The target is a dynein light chain from a flowering plant (Mesangiospermae), possibly a single domain of the full protein.

Target sequence: MVVEARKSVSHVETNLASVVAFLQVKVMVADMPGFMQVHAFRCARRTYDSLEKFSSKHMAYNMKKEFDKVYGPAWHCIVGSNFGSFVTHATGCFLYFSMEKLYILLFKTKVQKATD

The starting design is a 75-residue minibinder: MEVKIELEMKNGDKEEVWMMLDSEGLLTLESAKLYKEGDQYVVELKLKDKKGNPYVNKIFQDAEKIEEITIKIKQ

The predicted pose of the binder on its target:
Amino acid sequence: MVVEARKSVSHVETNLASVVAFLQVKVMVADMPGFMQVHAFRCARRTYDSLEKFSSKHMAYNMKKEFDKVYGPAWHCIVGSNFGSFVTHATGCFLYFSMEKLYILLFKTKVQKATD
Amino acid sequence: MEVKIELEMKNGDKEEVWMMLDSEGLLTLESAKLYKEGDQYVVELKLKDKKGNPYVNKIFQDAEKIEEITIKIKQ
Repeated sequence: MVVEARKSVSHVETNLASVVAFLQVKVMVADMPGFMQVHAFRCARRTYDSLEKFSSKHMAYNMKKEFDKVYGPAWHCIVGSNFGSFVTHATGCFLYFSMEKLYILLFKTKVQKATD
Repeated sequence: MEVKIELEMKNGDKEEVWMMLDSEGLLTLESAKLYKEGDQYVVELKLKDKKGNPYVNKIFQDAEKIEEITIKIKQ
């Protein structure tokens, strides 16, 4: 007897709407490419789910560190209860979303190097 | 640079907002202010890069719900 494992093909989700729904994320404001938004949402979910003792500090640190590593500095991350913001950001590098009871603002400042 | 905004809510809850802003000395803090504007508390940070270009970041919180607000900054 042959047992067939049925696989609905689902690639690691690159459809933004599907990822938002699956990860239970609410996007309030986005000026950011879809692939970066997906990256941010996955990083946030992993960070939240991975620690026995979670804190807003750890979330903000991990998000900033991950984005600096992958996309270059200077990223900034603000995490906590709901807040308003007015920040200077590079075009296409601004995301404000919530996940669980956390509100997460992630944005990049395009900082000029001191050299030459 | 780390900024912690501690909020004591009128209902007795305690809340925090954390800001991770430092990027290996690319930005320095010029000033930090806490003030009230209308019905909101404003946490205002002015940063500069090594060429002196300014970057202003503001976080707003509804003052109506807040009993006490404190800012702690570590560079």

The site includes a helical face (target Ser56 to Asp68), strands around His76 to Val79 and Gly84 to Val87, and a tail from Thr109 to Ala114. The binder's second and fifth strands pair with the target's strands through backbone hydrogen bonds. All structures and mutation effects here are inferred from computed models, not measured.

Problem: What is the expected binding outcome of Phe60→Met relative to the starting design?

Solution: Likely comparable, so Phe60 stays. In the binder's fifth strand, methionine keeps the backbone bond to target Gly84 and rests against Gly84 and Ser85. It loses the ring's contact with target Phe86, apparently at little cost.

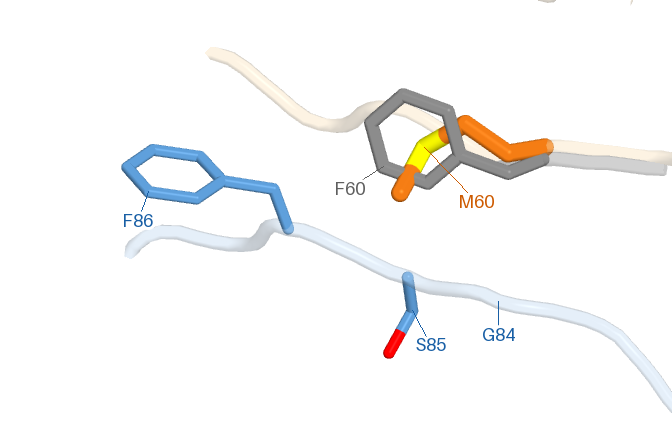
Phe60→Met beside target Gly84, Ser85 and Phe86, with the old side chain gray, the new one orange and target residues blue. Only one of the repeated predictions is pictured each time, with dashes for its possible hydrogen bonds; the text goes by what most predictions agree on, which may be fewer bonds.

Problem: I'm considering ordering Trp18→His + Lys58→Phe. Is it predicted to bind better or worse than the best design so far?

Solution: Worse; predicted binding drops. His18, in the second strand, still meets target Ser56 and Lys57, while Phe58, in the fifth, adds packing against target Phe86. The smaller ring at 18 may cover the helix less well, but the two effects cannot be separated.

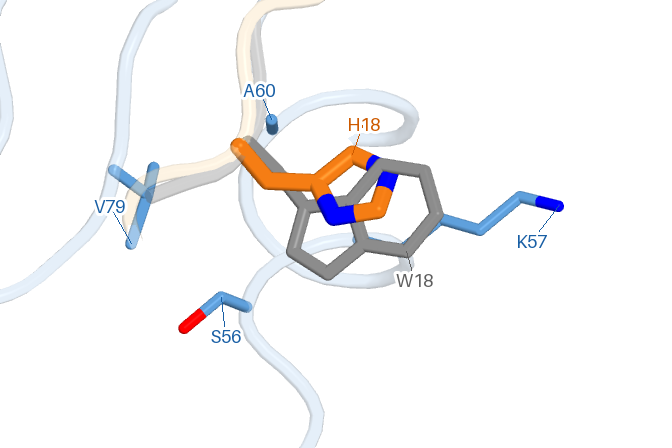
Trp18→His near target Ser56, Lys57, Ala60 and Val79.

Problem: Could Tyr55→Asn boost predicted affinity?

Solution: Yes, it likely does, and the mutation is kept. The fifth-strand tyrosine lay against target Thr88 and Thr109 and hydrogen-bonded to the Lys110 backbone. Asparagine instead bonds to Thr109. Binder Asn57 gains a bond to target His76, and binder Asp49 and Lys50 gain contacts with the tail. A small polar residue may let these neighbours settle closer.

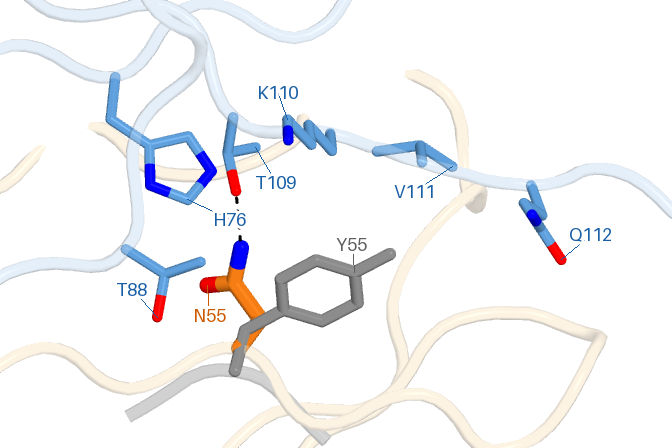
Tyr55→Asn among target His76, Thr88, Thr109 and Lys110.

Problem: Would swapping the best design so far for its Asp49→Phe variant improve our hit?

Solution: No, it is a large predicted setback. Asp49, in the fourth strand, touches target Val111 and Gln112 and hydrogen-bonds to the Gln112 backbone. Phenylalanine cannot make that bond and retains only Val111. The binder shifts, and its Leu26 and Leu27 come away from Val111.

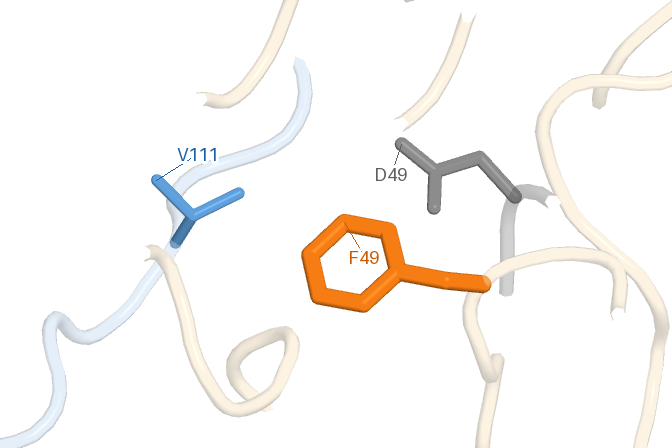
Asp49→Phe beside target Val111, with the old binder laid onto the new pose.

Problem: What is expected of Phe60→Met now that Asn55 is present?

Solution: Binding is again likely comparable, and the mutation is not kept. Methionine once more holds target Gly84 and Ser85 and gives up Phe86, suggesting the ring is dispensable.

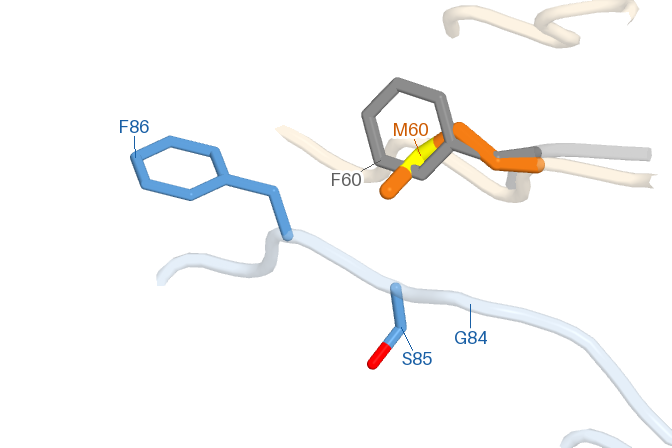
Phe60→Met against target Gly84, Ser85 and Phe86.

Problem: Is Met20→Tyr predicted to bind better or worse?

Solution: Worse in the model. Both side chains reach from the second strand to target Lys57, Ala60, Tyr61 and Lys64, and the backbone bond to Cys77 survives. Binder Asn57 loses its bond to target His76. A rigid ring may fit this helical surface less comfortably than flexible methionine.

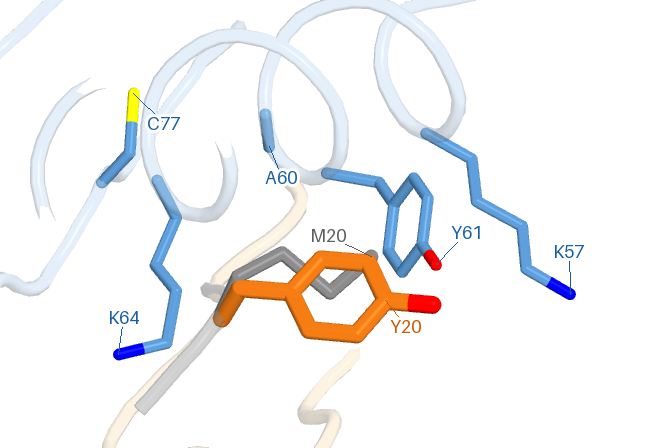
Met20→Tyr among target Lys57, Ala60, Tyr61, Lys64 and Cys77.

Problem: Could Leu27→Met raise the computed affinity?

Solution: No, it likely reduces binding. This loop leucine leans on target Val111, whereas the longer methionine moves to Thr109. The bond from binder Asn57 to target His76 also disappears.

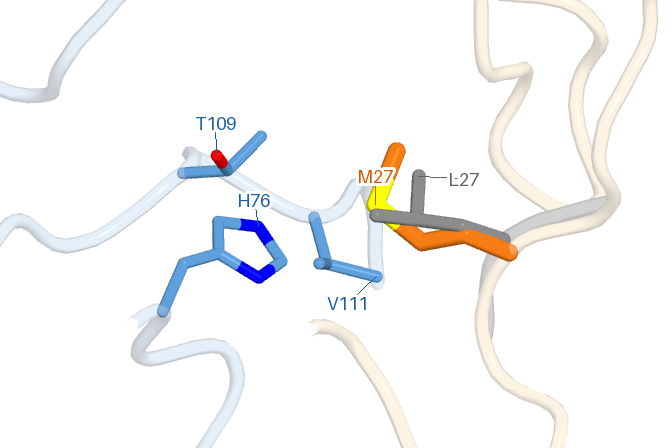
Leu27→Met near target His76, Thr109 and Val111.

Problem: Would moving to Leu27→Tyr improve our hit?

Solution: No, a setback is predicted. Tyrosine keeps target Val111, touches His76 and hydrogen-bonds to Thr109, but binder Asn55 and Asn53 lose their bonds to target Thr109 and Gln112. Both replacements at 27 reach Thr109, so longer side chains may disturb the polar network there.

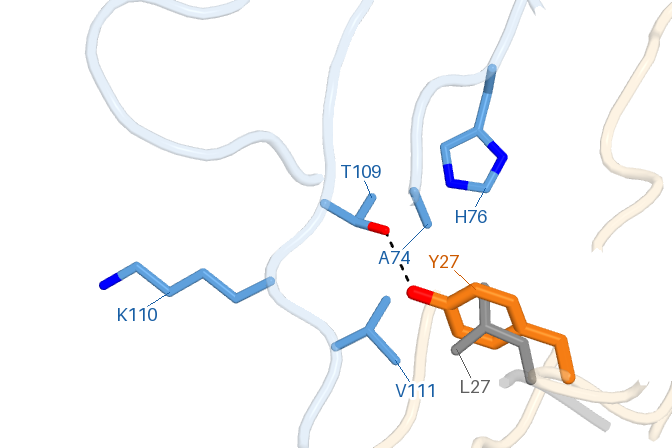
Leu27→Tyr near target His76, Thr109 and Val111.

Problem: What binding outcome is expected for Ile59→Phe?

Solution: Likely impaired. The fifth-strand isoleucine sits against target Ile78 and Phe83, and phenylalanine adds Ser85 and Val87. However, binder Val56 and Asp22 lose backbone hydrogen bonds to target Thr88 and His76. The extra bulk may pry the paired strands apart.

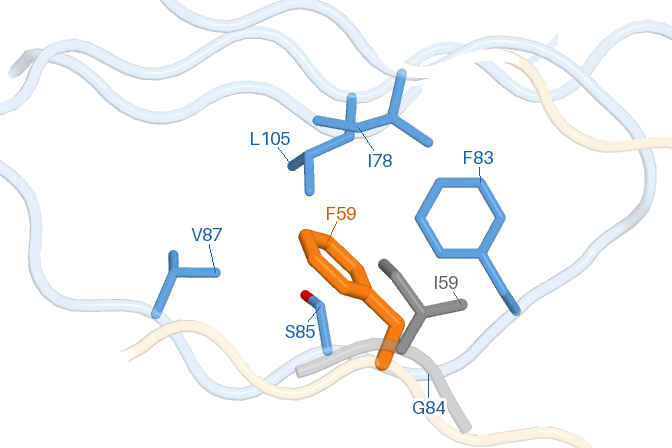
Ile59→Phe among target Ile78, Phe83, Ser85 and Val87.

Problem: Before I order Glu16→Asp + Asp49→Tyr, is it predicted to bind better or worse?

Solution: Far worse in the model. Either acid at second-strand position 16 only grazes target Val79 to Ser81. Tyr49 abandons target Val111 and Gln112 for hydrogen bonds to His76 and Thr109, and the binder shifts. The resemblance to Phe49 makes the ring the likelier cause.

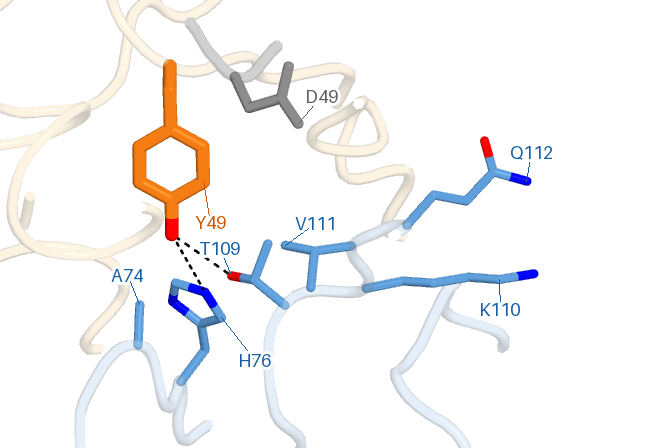
Asp49→Tyr near target His76, Thr109, Val111 and Gln112.

Problem: Could Trp18→Asn + Lys58→Tyr boost predicted binding?

Solution: No, it likely weakens it. Asn18 adds a hydrogen bond to target Ser56, and Tyr58 meets target Phe86 as lysine did. Yet binder Val56 and Asn57 lose their bonds to target Thr88 and His76. Either mutation could be responsible.

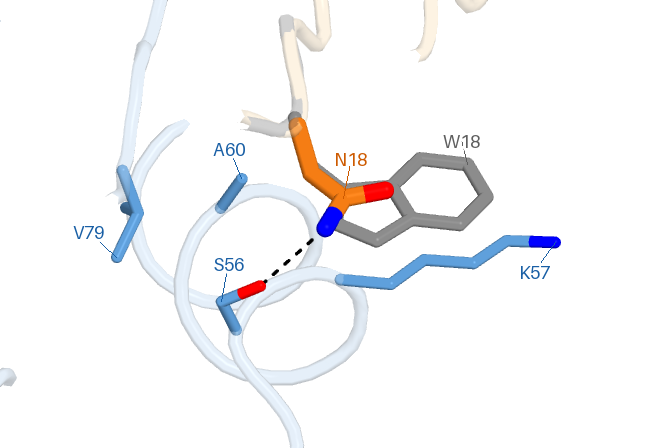
Trp18→Asn near target Ser56, Lys57, Ala60 and Val79.

Problem: Would Asp49→Tyr + Lys58→Tyr improve on the best design so far?

Solution: No, the predicted setback is large. Tyr49 bonds to target His76 and Thr109 and touches Ala74 and Val111, but lets go of Gln112. Tyr58 adds a backbone bond to target Ser85. Every ring tried at 49 loses Gln112, which suggests that this hold on the tail matters.

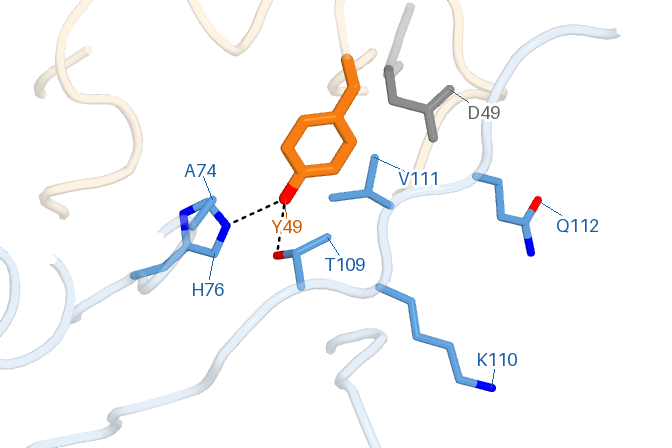
Asp49→Tyr among target Ala74, His76, Thr109, Val111 and Gln112.

Problem: What is the expected outcome of Glu8→Lys + Val56→Thr?

Solution: Binding is likely improved, and both mutations are kept. First-strand position 8 has no lasting target contact before or after. Thr56, in the fifth strand, makes the same backbone bonds to target Thr88 as valine. These contacts do not explain the gain, and neither mutation can be credited alone.

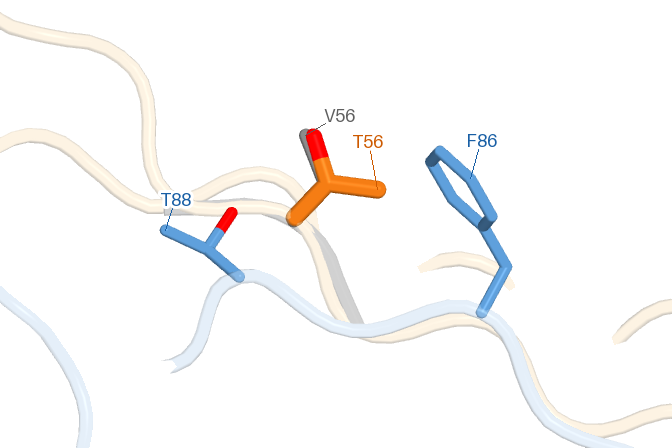
Val56→Thr beside target Phe86 and Thr88.

Problem: Is Glu16→Tyr + Trp18→Val expected to bind better or worse?

Solution: Much worse, by prediction. Tyr16 gains a backbone bond to target Ser81, and Val18 retains tryptophan's partners, but binder Asp22 and Thr56 each lose a hydrogen bond, to target His76 and Thr88 respectively. Every variant that shrinks Trp18 fares worse, hinting that its broad surface matters, though it never changes alone.

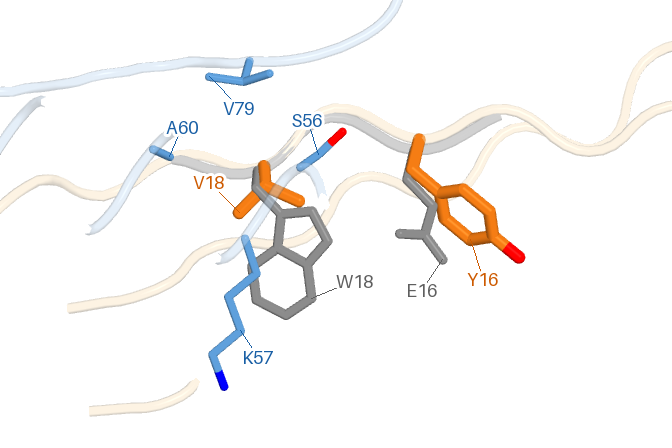
Trp18→Val + Glu16→Tyr near target Ser56, Lys57, Ala60 and Val79.

Problem: Could Ser23→Val + Phe60→Met raise predicted affinity?

Solution: No, it likely lowers it sharply. The loop serine hydrogen-bonds to target Lys65, whereas valine only rests against Lys64. Met60 again loses target Phe86. Since Met60 alone was neutral in earlier steps, suspicion falls on placing a nonpolar group beside these lysines.

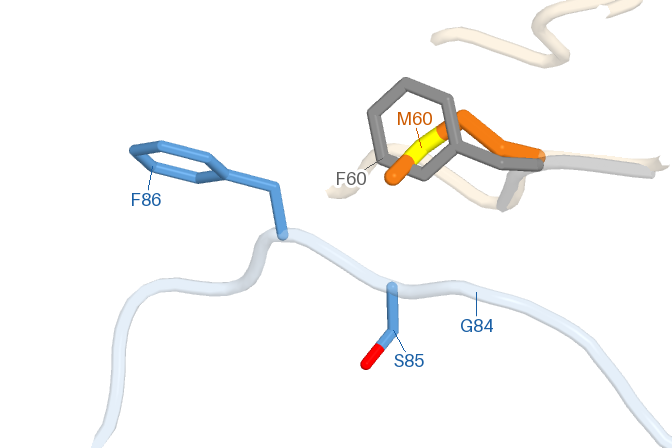
Phe60→Met beside target Gly84, Ser85 and Phe86.

Problem: Would switching to Ser23→Asp + Lys51→Leu improve our hit?

Solution: No, it is a lateral move in the model and is not kept. Asp23 forms salt bridges with target Lys64 and Lys65 but sits near the like-charged Asp68. In another loop, Leu51 keeps target Gln112 and Ala114 but loses Lys113, while binder Lys50 loses its backbone bond to Gln112. Gains and losses may cancel.

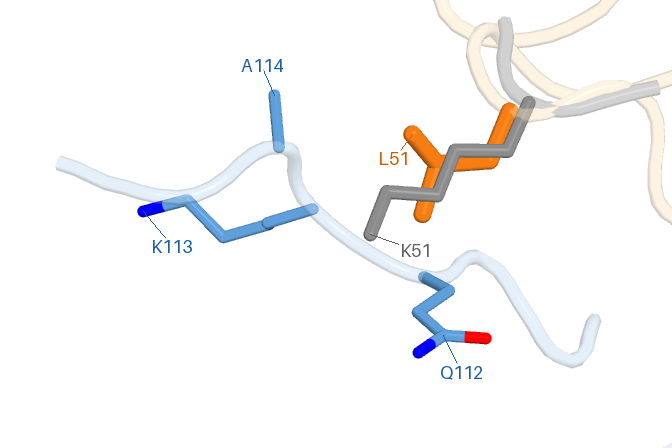
Lys51→Leu beside target Gln112, Lys113 and Ala114.

The best design overall carries Glu8→Lys + Tyr55→Asn + Val56→Thr. It is predicted to bind better than the start, with a confidently modelled interface.

Final sequence: MEVKIELKMKNGDKEEVWMMLDSEGLLTLESAKLYKEGDQYVVELKLKDKKGNPNTNKIFQDAEKIEEITIKIKQ

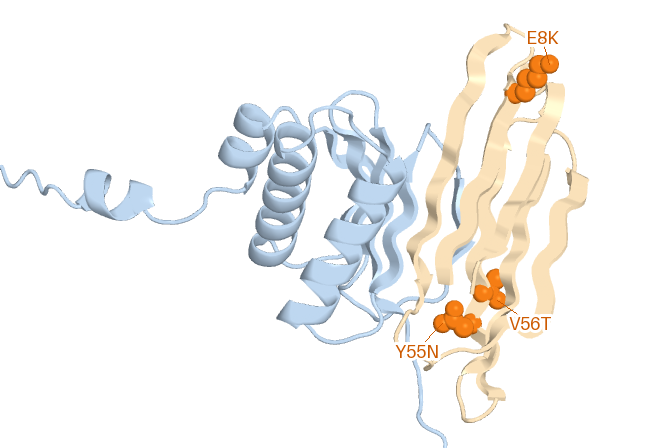
The final complex, with the target pale blue, the binder pale orange and the side chains that differ from the start as orange spheres.

For this target, the predictions favor intact backbone pairing on both sides: binder 18 and 20 with target Val79 and Cys77, and binder 56, 58 and 60 with target Thr88, Phe86 and Gly84. Among binder side chains, they favor flexible Met20 and probably broad Trp18 against the helix, compact Ile59 against target Ile78 and Phe83, and Leu27 against target Val111. Position 60 accepts phenylalanine or methionine.

Small polar binder residues appear to suit the rest: Asp49 for target Gln112, Asn55 for Thr109, and serine or perhaps aspartate at 23 for Lys65. Lys8 and Thr56 are favored as a pair. The models argue against rings at 49 above all, against added bulk at 20, 27 and 59, and probably against a nonpolar residue at 23. Extra contacts tend not to help when existing hydrogen bonds are lost.